# Designing a minibinder against an HNH endonuclease

A tyrosine on one helix of the HNH endonuclease from Turneriella parva was the landmark of this site, offering both an aromatic ring and a hydrogen-bonding hydroxyl. The starting minibinder, 85 residues long, lay across it. All structures and shifts in binding described here came from computation, not measurement.

Target sequence: MFYSLMGSGDSYKFTAKDFYTLLDKQQYRCRLSGRELTPENTDGEHILPLELGGQHQPENICLVVRDVARLKRHLTEQAVVELCYDILKNRGLEFDFNVSKVS

Starting binder: RINFRAGGMSRAEAKELARQILADPNASPEERAEKADMLNYFRSGELTPKQFAYFLVDALYKSQPGVTAAERAALRQDLIEALED

Folding the sequences together gives this model.
């Protein structure tokens, strides 16, 4: 198993069964980017980071592509989305993206 | 070393590949236990054919890292079709 979540002292262990079950539940798509997940490109992430009071429990675990995991680090999902919007708003037109917020 | 043809395997070929992956004599005790658990989950209906196929191809890739992404995708499809029988 190549996707073990860290949790020193935790009683909950994220198993292979849990991983492949969650992968199917997410329809093999990254929770944040929507990109296709495969076992080799996937990292498990805490939805609410442990550093911000999240718990190492199954309801606080999602699967994302590794690049998203590196981008997210210790941020909340909302913080990641807001940061991505700011980047696209500032530089998006140079890359043929035009984005706006809904109200 | 496990030999395979990615893409277009017969059902019998794909089932034989699955047996070879599960029975890999070079697997660690932990890997063998994991494979046994995952096979039991599949047989009990707790894993779908797709979930189990993804596990099997990942297990193959860990033991033989030369399997390309295109080959892994093709192997997954061959195994899904065989395991749905």
């Amino acid at each position: 198993m190549f996707y073990s979540l860290m949790g020193s002292g935790d009683s909950y262990k994220f198993t292979a069964k849990d991983f492949y079950t969650l992968l199917d539940k997410q329809q093999y798509r990254c929770r944040l980017s929507g990109r296709e997940l495969t076992p080799e490109n996937t990292d498990g992430e805490h939805i609410l980071p442990l550093e911000l009071g999240g718990q190492h429990q199954p309801e606080n675990i999602c699967l994302v592509v590794r690049d998203v995991a590196r981008l997210k680090r210790h941020l909340t999902e909302q913080a990641v989305v807001e940061l991505c919007y700011d980047i696209l708003k500032n530089r998006g037109l140079e890359f043929d993206f035009n984005v706006s917020k809904v109200s | 070393r496990i030999n395979f043809r990615a893409g277009g395997m017969s059902r019998a070929e794909a089932k034989e590949l699955a047996r070879q992956i599960l029975a890999d004599p070079n697997a660690s005790p932990e890997e063998r236990a994991e494979k046994a658990d995952m096979l039991n989950y599949f047989r009990s209906g707790e894993l779908t054919p797709k979930q189990f196929a993804y596990f099997l191809v990942d297990a193959l890739y860990k033991s033989q890292p030369g399997v390309t992404a295109a080959e892994r995708a093709a192997l997954r499809q061959d195994l899904i079709e065989a395991l749905e029988d």

That tyrosine, Tyr20, had Ala16, Lys17, Thr21 and Asp24 as helical neighbours on the target, with Tyr28, Pro39 and Glu40 in nearby loops. Every change below was made in the binder, and each trial was built on and compared with the working design, the best so far.

## The target helix and its flanking loops

Trial 1 combined E34R, Q51H and R76M. When it came to these changes, predicted binding got much worse. Glu34 had rested against the target's Ala16, Gln51 against its Tyr20 and Asp24, and Arg76 had formed a salt bridge with its Glu40. Methionine could not supply that charge pair, but the variant had no reliable placement, and the blame could not be divided.

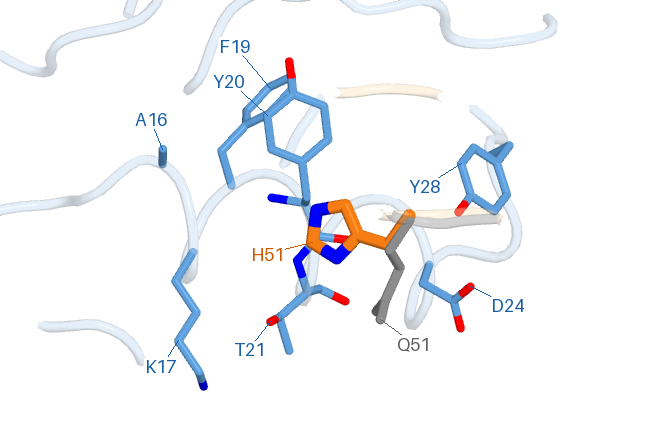
Q51H overlaid on the earlier pose near the target's Tyr20 and Asp24, with the old side chain gray, the new one orange and target residues blue. The close-ups each come from a single predicted structure, whose polar contacts are dashed; only those that persist from model to model count as bonds in the text.

Given K50R and Y61V in trial 2, the model expected improved binding. On binder helix 3, Arg50 lay against the target's Tyr28 as lysine had, while Val61 only grazed the target's Glu40, where tyrosine had packed. The binder's Gln51 left Tyr20 and gained a hydrogen bond to Asp24, and its Asp58 settled against Tyr20, away from the like charge of Glu40. Neither change could claim the gain alone, and both entered the working design.

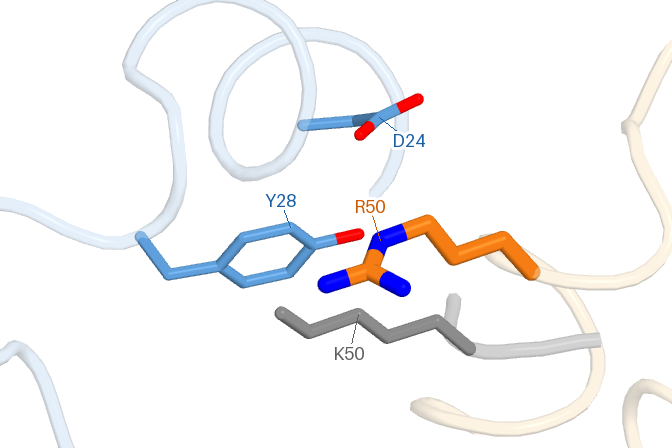
K50R beside the target's Asp24 and Tyr28.

In trial 3, Y41D and F55I within the binding region were predicted to disfavor binding strongly. Tyr41, on binder helix 2, had covered the target's Lys17, and Phe55 had met its Tyr20. No trustworthy pose emerged. Losing these broad rings may have cost too much packing, even with aspartate offering a charge opposite to the lysine's.

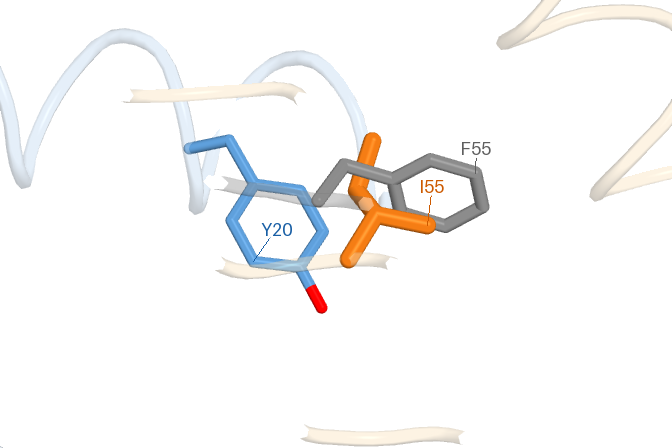
F55I next to the target's Tyr20.

## Helix 3 opposite Asp24 and Tyr28

Trial 4 checked Q51E alone, and predicted affinity went sharply down. Glutamine had hydrogen-bonded to the target's Asp24, whereas glutamate pressed against Thr21 and Asp24 without that bond. Since the side chains are similar in size, repulsion between the carboxylates was the likely cause. The binder's Asp58 also lost its contact with the target's Pro39.

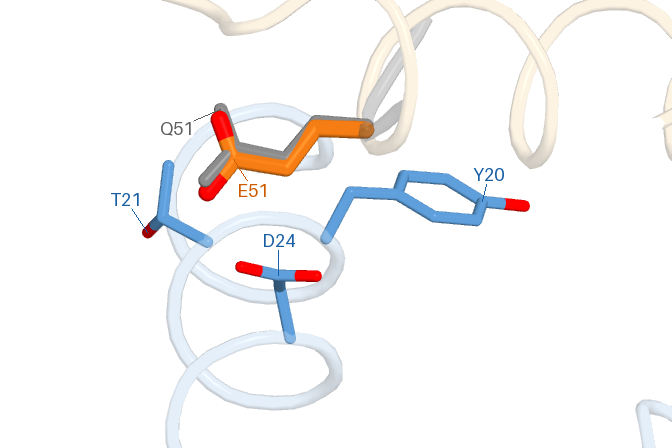
Q51E among the target's Tyr20, Thr21 and Asp24.

Trial 5 assessed Q51P, and the binder was predicted to outperform the working design. Proline gave up the hydrogen bond but packed against both Tyr20 and Asp24 of the target, while the binder's Glu46 loosened from Lys17. A compact, uncharged ring apparently suited this spot, and proline is often tolerated near the start of a helix. Pro51 was carried forward.

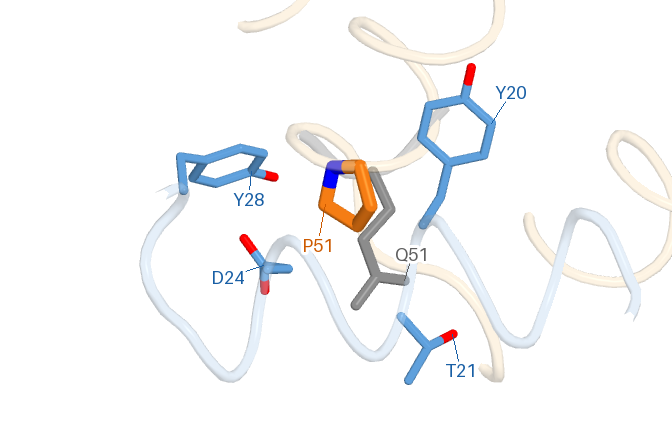
Q51P with the target's Tyr20, Thr21, Asp24 and Tyr28.

As far as predicted binding went, R50K in trial 6 was highly detrimental. Arginine had lain against the target's Tyr28, and restoring lysine left the complex without a dependable pose. Charge was conserved, so arginine's flat guanidinium group, which stacks well on aromatic rings, may have been what mattered. Lysine had reached Tyr28 in the starting design, however, so the size of the loss may have depended on the intervening changes.

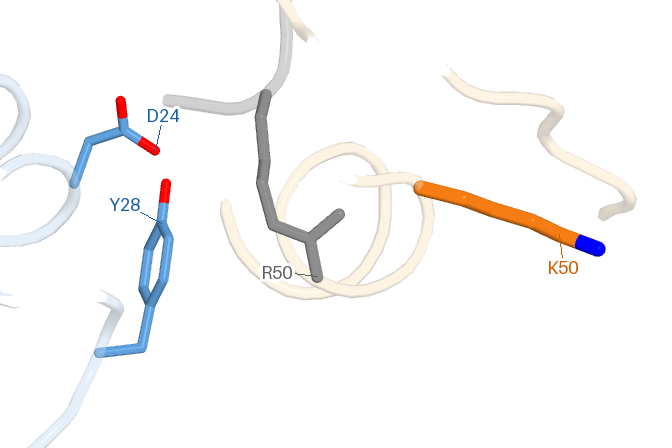
R50K overlaid on the earlier pose, near the target's Asp24 and Tyr28.

When it came to E34F, R50T and R72L in trial 7, modelled binding got far worse. The original residues had met the target's Ala16, Tyr28 and Glu40, respectively. Threonine offered little reach toward Tyr28, and leucine could not replace Arg72's salt bridge. Both were plausible costs, though the uncertain pose singled out neither.

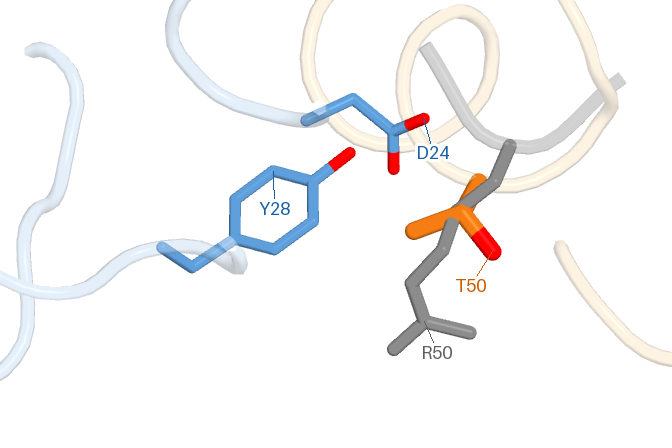
R50T near the target's Asp24 and Tyr28.

Given R50M and F55I in trial 8, the model expected greatly diminished binding and could not place the binder with confidence. Methionine kept some length opposite the target's Tyr28 but lacked a guanidinium group, and isoleucine removed the ring facing its Tyr20. F55I had now appeared twice, never alone, so its own cost remained unknown.

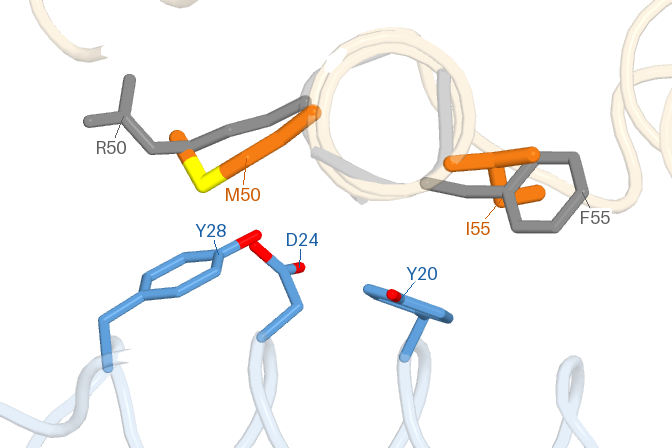
R50M and F55I overlaid on the earlier pose, with the target's Tyr20, Asp24 and Tyr28.

In trial 9, P51W was predicted to disfavor binding heavily. Proline had fitted against the target's Tyr20 and Asp24, whereas tryptophan yielded no credible pose. The large indole probably lacked room against the target helix.

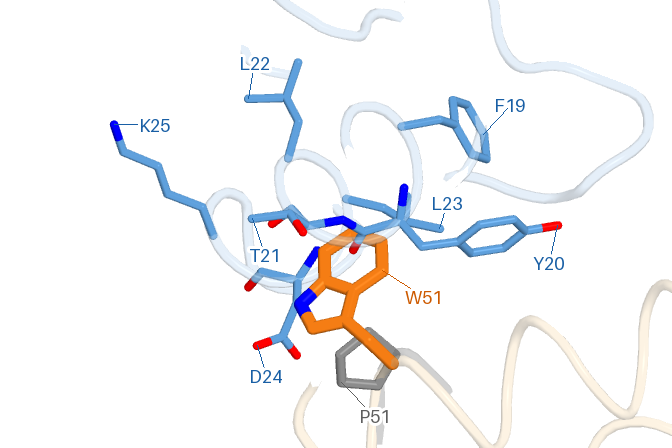
P51W overlaid on the earlier pose, beside the target's Tyr20, Thr21 and Asp24.

## The edges at Lys17 and Glu40

Trial 10 checked E46P with R72Y, and computed affinity fell steeply. Glu46, in a binder loop, had only brushed the target's Lys17, while Arg72 on helix 4 had paired with its Glu40. Tyrosine removed that positive charge and proline may have strained the loop, but no reliable pose was available to distinguish these explanations.

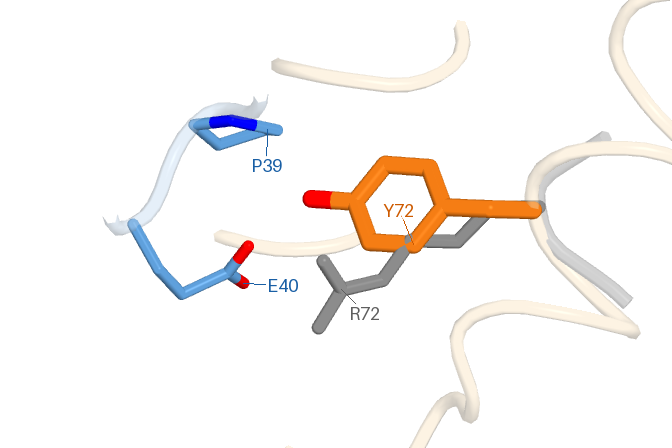
R72Y overlaid on the earlier pose, near the target's Pro39 and Glu40.

Trial 11 assessed E46R, L47F and Y54L, and the binder was predicted to fall far short of the working design. Glu46 and Leu47 had made glancing contact with the target's Lys17 and Thr21, while Tyr54 had spanned its Tyr20 and Tyr28. The new pose was uncertain. Shrinking the bridging ring, enlarging a loop residue or bringing positive charge toward Lys17 could each have contributed.

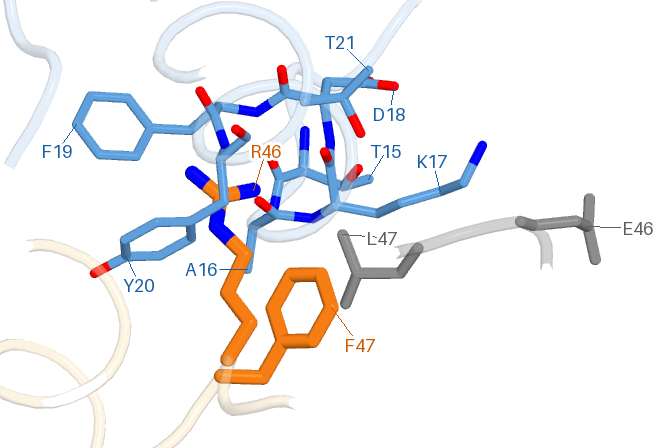
L47F and E46R overlaid on the earlier pose, near the target's Lys17, Tyr20 and Thr21.

As far as predicted binding went, D37E, V61H and V67I in trial 12 were beneficial. Positions 37 and 67 had no steady target contact before or after, and His61 only skimmed the target's Glu40. Elsewhere, the binder's Glu46 gained a salt bridge to Lys17 and its Tyr54 reached Pro39, although Asp58 lost its packing on Tyr20 and again neared the like charge of Glu40. The changed residues' own contacts did not explain the gain. All three joined the working design.

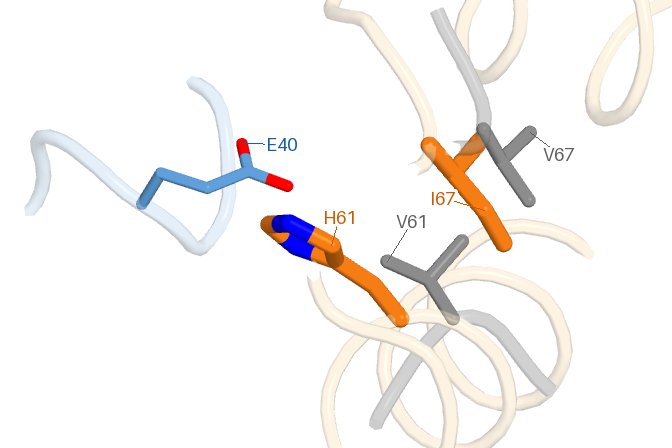
V61H and V67I, shown with the target's Glu40.

When it came to H61Q and R76K in trial 13, predicted binding got worse. Neither new residue held a steady contact, so Arg76's salt bridge to the target's Glu40 vanished, perhaps because lysine has less reach. The neighbouring shifts of trial 12 also reversed, including the Glu46 salt bridge and Tyr54's contact with the target's Pro39.

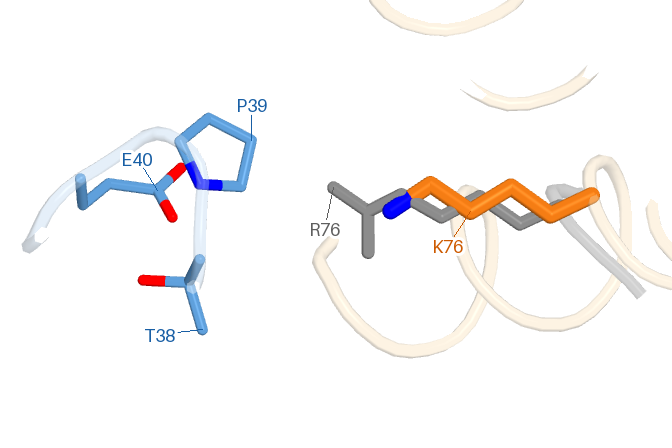
R76K near the target's Thr38, Pro39 and Glu40.

## Helix 2 and the loop that follows

Given M38K in trial 14, the model expected much weaker binding. Methionine had nestled among the target's Ala16, Lys17 and Tyr20, but lysine gave no convincing pose. It probably forced a charge into a largely nonpolar contact, close to the target's own positive Lys17.

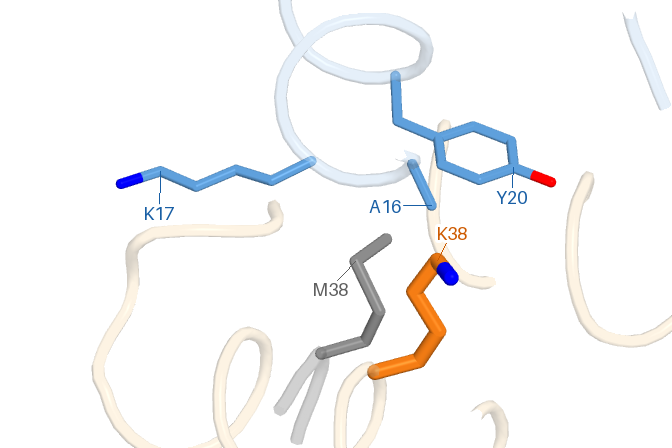
M38K among the target's Ala16, Lys17 and Tyr20.

In trial 15, E46Q had a roughly neutral influence on predicted binding. The salt bridge to the target's Lys17 dwindled to a light touch, suggesting that this charge pair contributed little. The working design kept Glu46.

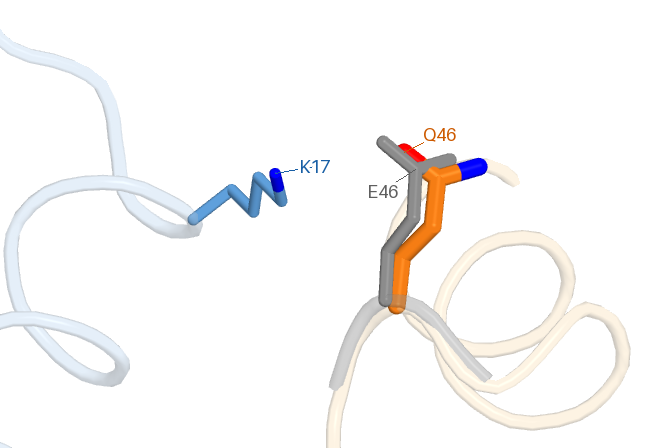
E46Q beside the target's Lys17.

Trial 16 checked E46D, T48I and R50V, and predicted affinity dropped sharply. Glu46 had paired with the target's Lys17, Thr48 had grazed its Asp24, and Arg50 had rested on its Tyr28. The variant had no secure pose. Given trials 6 and 15, losing arginine was a likelier cause than disturbing the salt bridge, though no change was isolated.

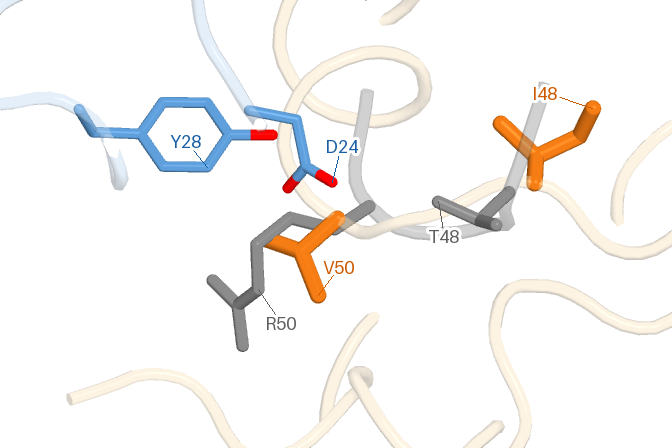
R50V and T48I overlaid on the earlier pose, near the target's Asp24 and Tyr28.

## The interface as a whole

The best design came from trial 12 and differed from the start by D37E, K50R, Q51P, Y61H and V67I. Its predicted binding was far better, and its interface was modelled with confidence.

Final binder: RINFRAGGMSRAEAKELARQILADPNASPEERAEKAEMLNYFRSGELTPRPFAYFLVDALHKSQPGITAAERAALRQDLIEALED

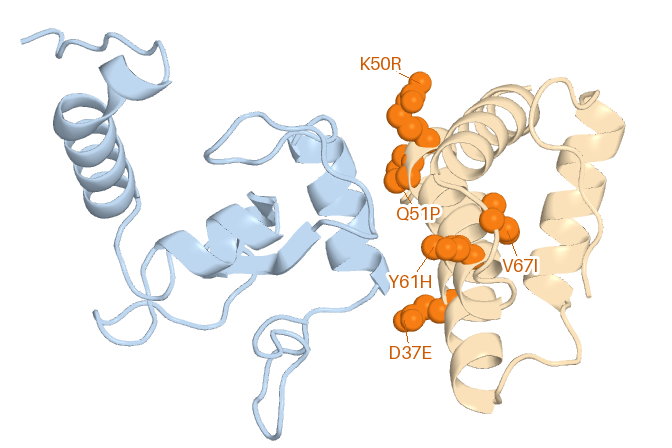
The final complex, with the target pale blue, the binder pale orange and side chains that differ from the start as orange spheres.

The predictions favored a largely nonpolar cover for the target's Tyr20, supplied by the binder's Met38, Pro51, Tyr54 and Phe55, with Asp58 hydrogen-bonding to the tyrosine. Single changes gave the clearest guidance: methionine over lysine at 38, arginine over lysine at 50 against the target's Tyr28, and a compact, uncharged proline at 51 beside its Asp24.

Less directly, the predictions favored keeping aromatic rings at binder positions 41, 54 and 55, and arginines at 72 and 76 to pair with the target's Glu40. Position 46 accepted either glutamate or glutamine. The clearest things to avoid were positive charge at 38, negative charge or great bulk at 51, and the loss of arginine at 50.